User: The site on this DUF2442 domain-containing protein features an aspartate on a strand, facing the antibody's light chain. How does this Fv meet it?

Target: MNTLAIKFDDHAVDVSFTKTSLHFVLADGREISAPLEWFPRLRDATDDERKNWRFIGNGLGVHWSKIDEDVSVKALMKGTD

Starting Fv: VH: EVQLVESGGGLVQPGGSLRLSCAASGFTFSSSFMSWVRQAPGKGLEWVSVILDSGRTKYADSVKGRFTISRHNSKNTLYLQMNSLRAEDTAVYYCAREDFDFDVWGQGTTVTVSS VL: DIVMTQSPSFLSASVGDRVTITCRASQGGNYGFVAWYQQKPGKAPKLLIYAVDTLESGVPSRFSGSGSGTEFTLTISSLQPEDFATYYCQQGSISRPPTFGQGTKLEIK

Model: That is target D70, which hydrogen-bonds with the light chain's CDR-L3. Nearby, target I56 and L60 offer nonpolar surface, with R54, D68, K74 and K78 supplying charges around them. HC and LC mark the antibody's heavy and light chains, and numbering is sequential along each chain. All structures and changes in binding here are predictions, not measurements.

User: What does LC D53E + LC I94P do?

Model: It ranks lower than the parent sequence, with no reliable binding mode predicted. LC D53 in CDR-L2 forms salt bridges with target K74 and K78, while LC I94 in CDR-L3 rests against target H63 and hydrogen-bonds to D70 through its backbone. Glutamate lengthens the acid and proline removes a backbone NH, so either could be responsible.

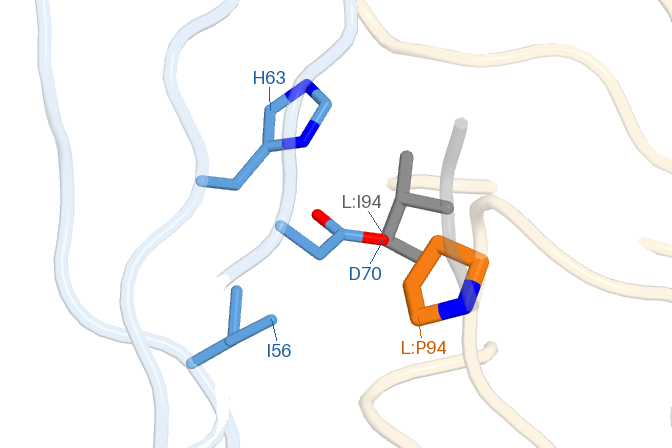
LC I94P near target I56, H63 and D70, with the old side chain gray, the new one orange and target residues blue. These views use one predicted model apiece and draw its polar contacts as dashes; a bond that most other predictions lack is treated as absent in the text.

User: And HC K58Y + LC G29V?

Model: This variant underperforms in silico, and its placement is uncertain. Tyrosine cannot reproduce the salt bridge from HC K58 in CDR-H2 to target D68. LC G29 only grazes target D81, but valine could restrict the CDR-L1 backbone. Their effects cannot be separated.

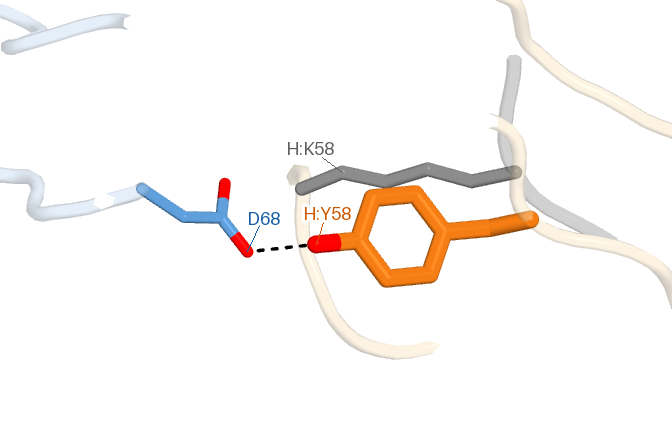
HC K58Y beside target D68.

User: What about LC I94V alone?

Model: It ranks lower, without a dependable model of the complex. Valine keeps the backbone group that bonds to target D70 but is a carbon shorter, which suggests that isoleucine's reach toward H63 matters.

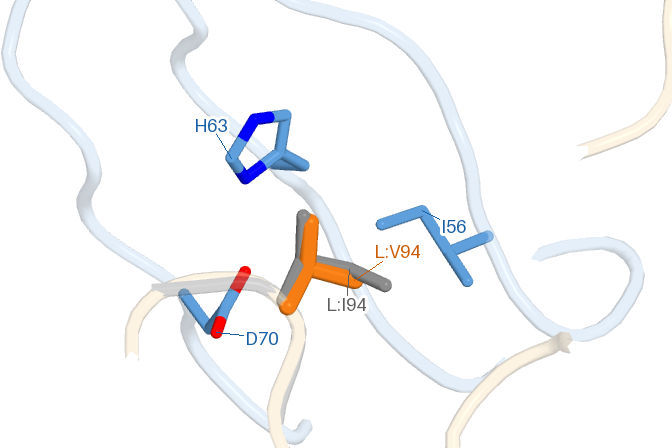
LC I94V with target I56, H63 and D70.

User: How does HC F33D + LC S95Y fare?

Model: It underperforms in silico, and no trustworthy pose emerges. HC F33 in CDR-H1 lies against target R54; aspartate offers a complementary charge but gives up the ring. LC S95 sits against target D68 and E69 and hydrogen-bonds to D70, in a space tyrosine may overfill.

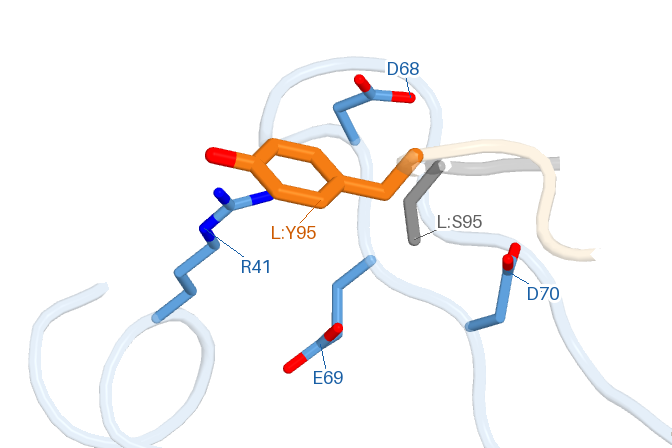
LC S95Y, laid onto the earlier design's pose, with target R41, D68, E69 and D70.

User: And HC R56Y + LC D53Q?

Model: The pair ranks lower, leaving the binding mode unresolved. HC R56 in CDR-H2 hydrogen-bonds to the backbone of target S65 and leans on D68, while LC D53 pairs with target K74 and K78. Each mutation removes a charge facing its opposite, a plausible cost on either side.

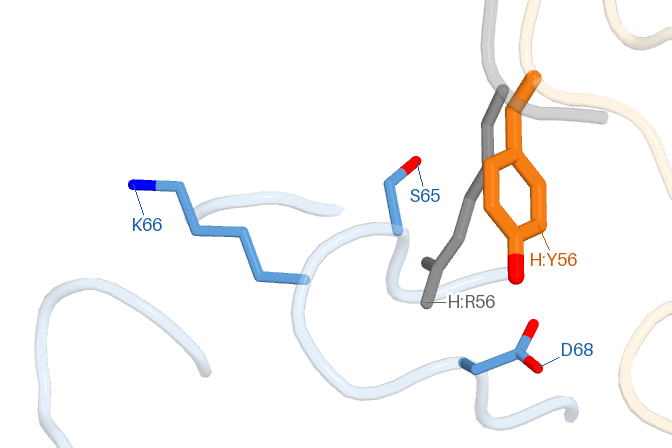
HC R56Y near target S65, K66 and D68.

User: What happens with HC D53A + LC F33Y?

Model: It ranks below the parent sequence and cannot be placed with confidence. Alanine cannot keep the salt bridge from HC D53 in CDR-H2 to target R54. LC F33 in CDR-L1 covers target L60, G61 and S72, where an added hydroxyl might be awkward to bury. Neither is singled out.

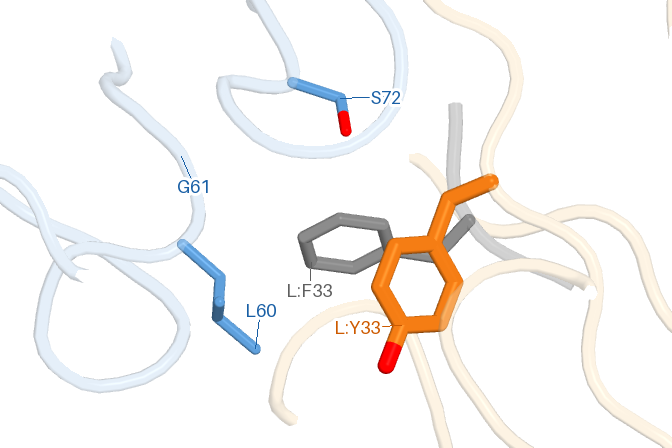
LC F33Y with target L60, G61 and S72.

User: How about HC D99M + LC Y31L?

Model: This variant underperforms in silico, with no convincing pose. HC D99 in CDR-H3 touches target I56 and hydrogen-bonds to the backbone of G57, a role methionine is poorly equipped for. LC Y31 in CDR-L1 has no consistent target contact, though its replacement may still contribute.

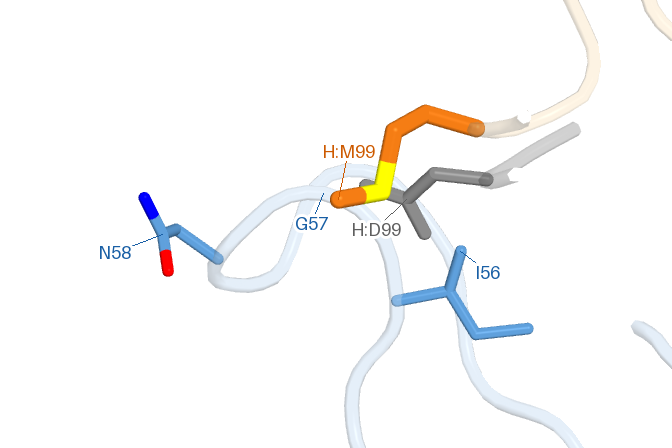
HC D99M near target I56, G57 and N58.

User: And LC N30E + LC A51L?

Model: It ranks about level with the parent sequence. LC N30 in CDR-L1 skims target V71, S72, A75 and T80, and the glutamate settles against T80. In CDR-L2, leucine firms up alanine's faint contact with target L60. HC F100 also reaches L60, but LC F33 and LC Y50 lose it, so gains and losses may cancel. Neither mutation is kept.

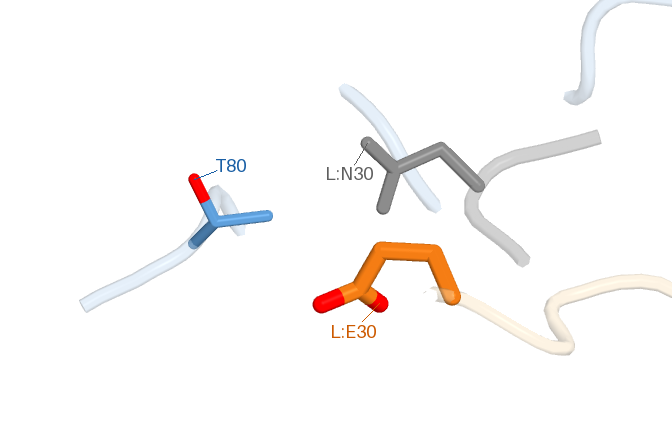
LC N30E beside target T80, with the old binder laid onto the new pose.

User: What does HC D99I do by itself?

Model: It ranks lower, and the predicted placement is unreliable. Isoleucine might seem a natural neighbor for target I56, but its side chain cannot hydrogen-bond to the G57 backbone. That bond, or the loop shape aspartate supports, appears to matter more than added nonpolar surface.

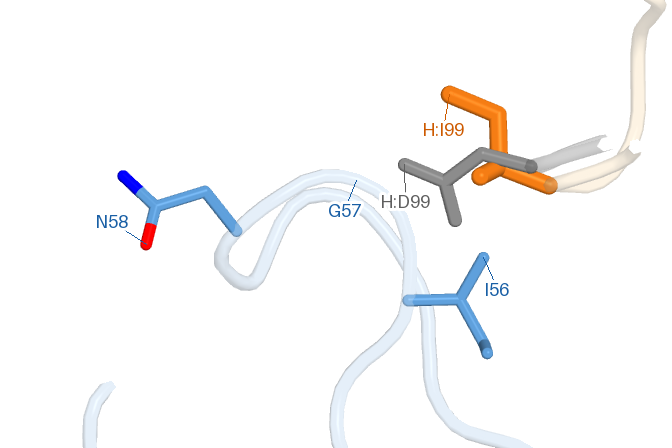
HC D99I near target I56, G57 and N58.

User: And HC E98L?

Model: It outperforms the parent sequence in silico by a large margin and is carried forward. Neither side chain at this CDR-H3 position makes a lasting target contact, but other residues shift. HC F100 leaves target D70 for G57 and L60, and LC F33 trades L60 for I56. Removing a charge may help the loop settle, though that is an inference: HC F100 shifts the same way with LC N30E + LC A51L, without a gain.

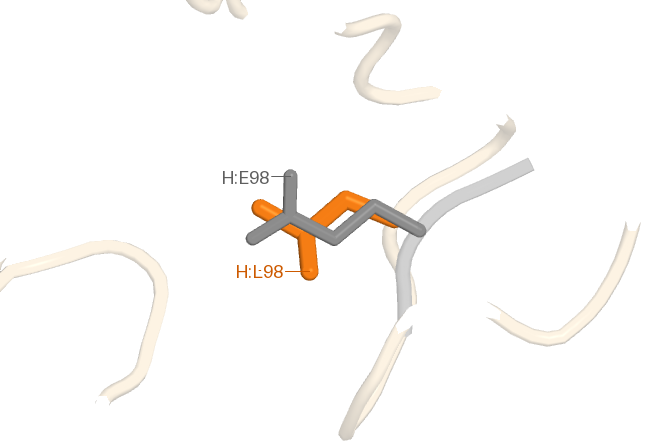
HC E98L, with no target residue close enough to be drawn.

User: What about HC D53Y + LC V52Y on that new parent sequence?

Model: The ranking is essentially unchanged, so neither is retained. HC Y53 lies against target R54 in place of the salt bridge, a common arrangement for an aromatic ring and arginine. LC V52 in CDR-L2 has no regular contact, whereas tyrosine reaches target K74 and K78. HC R56 also gains a bond to the target K66 backbone. The salt bridge seems replaceable, at least in this combination.

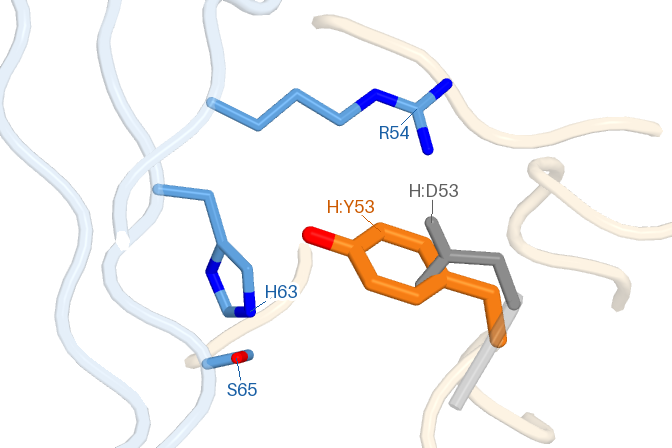
HC D53Y with target R54, H63 and S65.

User: And LC R96K?

Model: It ranks about the same and is not adopted. The CDR-L3 arginine only brushes target D70, and lysine keeps the charge without a persistent contact. HC R56 gains contacts with target D68 and the K66 backbone, to no evident benefit.

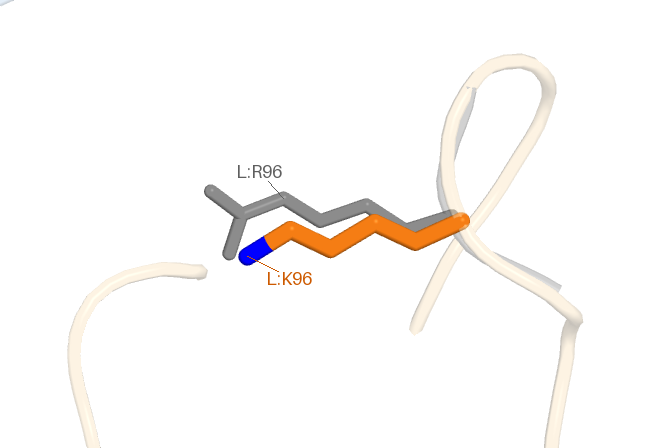
LC R96K, with no target residue near enough to be shown.

User: How does HC R56K + LC P98I compare?

Model: It ranks higher and becomes the parent sequence. Lysine gives up arginine's bond to the target S65 backbone and its salt bridge with D68, which it now hardly reaches. LC position 98 stays clear of the target, but LC R96 gains a hydrogen bond to the D70 backbone. Replacing proline may let CDR-L3 adjust, although the credit belongs to the pair.

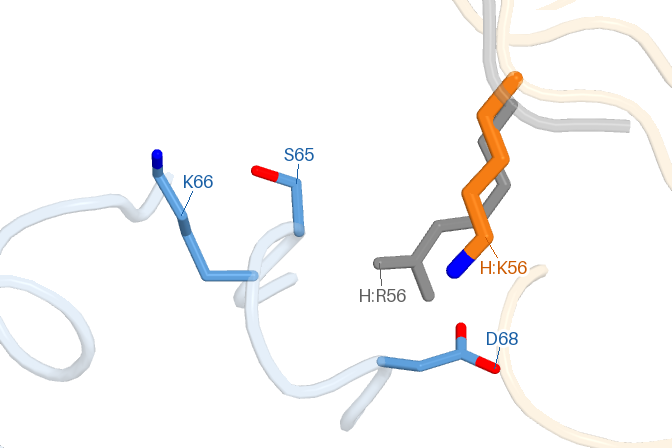
HC R56K near target S65, K66 and D68.

User: What about LC N30F?

Model: It underperforms in silico. Asparagine and phenylalanine both make only glancing contact with target D81, so the contacts do not explain the drop. The ring may add exposed nonpolar surface without finding a partner.

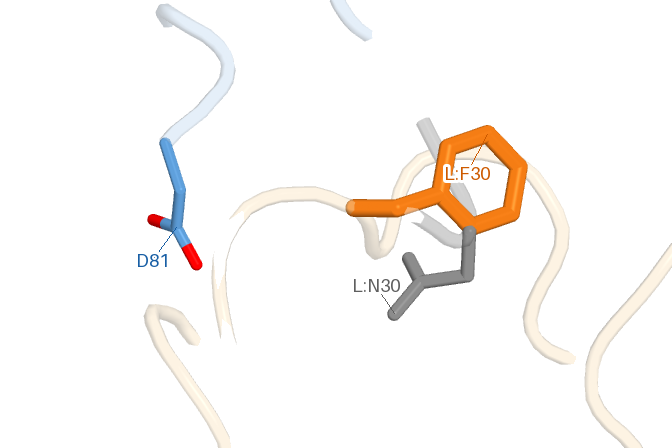
LC N30F beside target D81.

User: And HC D101S + LC Y31K?

Model: This variant outperforms the parent sequence in silico, and both mutations are kept. HC position 101 in CDR-H3 has no stable target contact before or after. LC Y31 by now rests on target D81, while lysine only skims S72, A75 and D81. Both mutations make the antibody less negative, which may suit the site's acidic residues, but neither is tested alone.

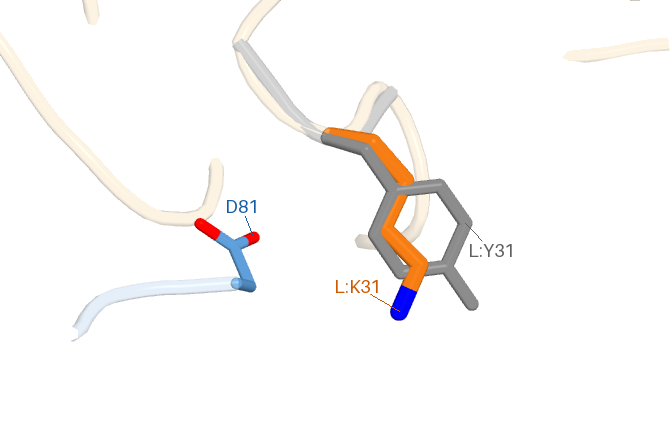
LC Y31K beside target D81.

User: What does HC D99E + LC F33Y do?

Model: It ranks far lower. Glutamate keeps the bond to the target G57 backbone but loses contact with I56. Tyrosine retains the ring's contacts with target I56, D70 and S72, and hydrogen-bonds to D70 and the V71 backbone. Meanwhile HC F100 loses target I56 and G57, and LC T54 loses L60. The new hydrogen bonds apparently fail to make up for looser packing, whichever mutation causes it.

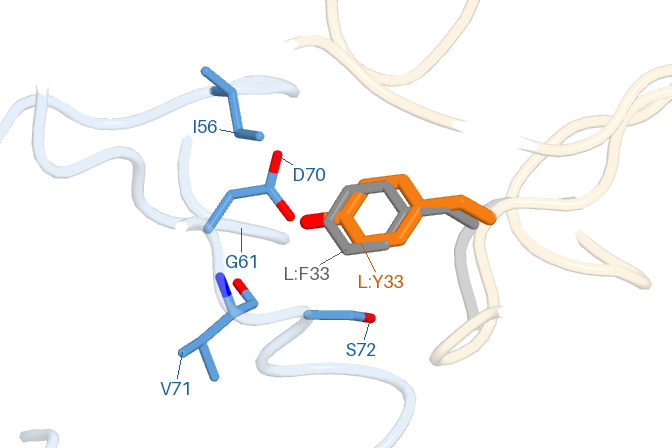
LC F33Y with target I56, G61, D70, V71 and S72.

User: Which design comes out best overall?

Model: The one carrying HC R56K + HC E98L + HC D101S + LC Y31K + LC P98I. It ranks far higher than the start, and its predicted interface is confident.

Final Fv: VH: EVQLVESGGGLVQPGGSLRLSCAASGFTFSSSFMSWVRQAPGKGLEWVSVILDSGKTKYADSVKGRFTISRHNSKNTLYLQMNSLRAEDTAVYYCARLDFSFDVWGQGTTVTVSS VL: DIVMTQSPSFLSASVGDRVTITCRASQGGNKGFVAWYQQKPGKAPKLLIYAVDTLESGVPSRFSGSGSGTEFTLTISSLQPEDFATYYCQQGSISRPITFGQGTKLEIK

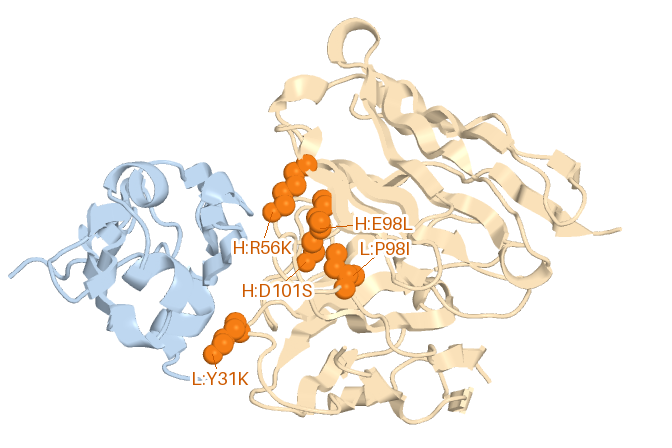
The whole final complex, with the target pale blue, the binder pale orange and side chains that differ from the start as orange spheres.

User: So what does this target want from a binder?

Model: The predictions favor a closely fitted aromatic center. HC F100 and LC F33 share target I56 and S72, with HC F100 and LC Y50 covering L60. Beside them, HC D99 supplies a short polar side chain for the target G57 backbone. The acidic strand at target D68 to D70 takes hydrogen bonds from LC S93, LC S95 and LC R96, while LC I94 fits against H63.

Around that center, the final model pairs opposite charges: HC K56 and HC K58 with target D68, LC R96 with E69, LC D53 with K74 and K78, and HC D53 with R54, which HC F33 also covers. Away from direct contact, the predictions favor leucine over glutamate at HC 98, and the variant that also replaces HC D101 ranks higher still.

They disfavor isoleucine at HC 99, valine at LC 94 and phenylalanine at LC 30. Longer side chains at HC 99, tyrosine at LC 33 or LC 95, and replacements for LC D53 or HC K58 also warrant caution, though that evidence comes only from paired mutations.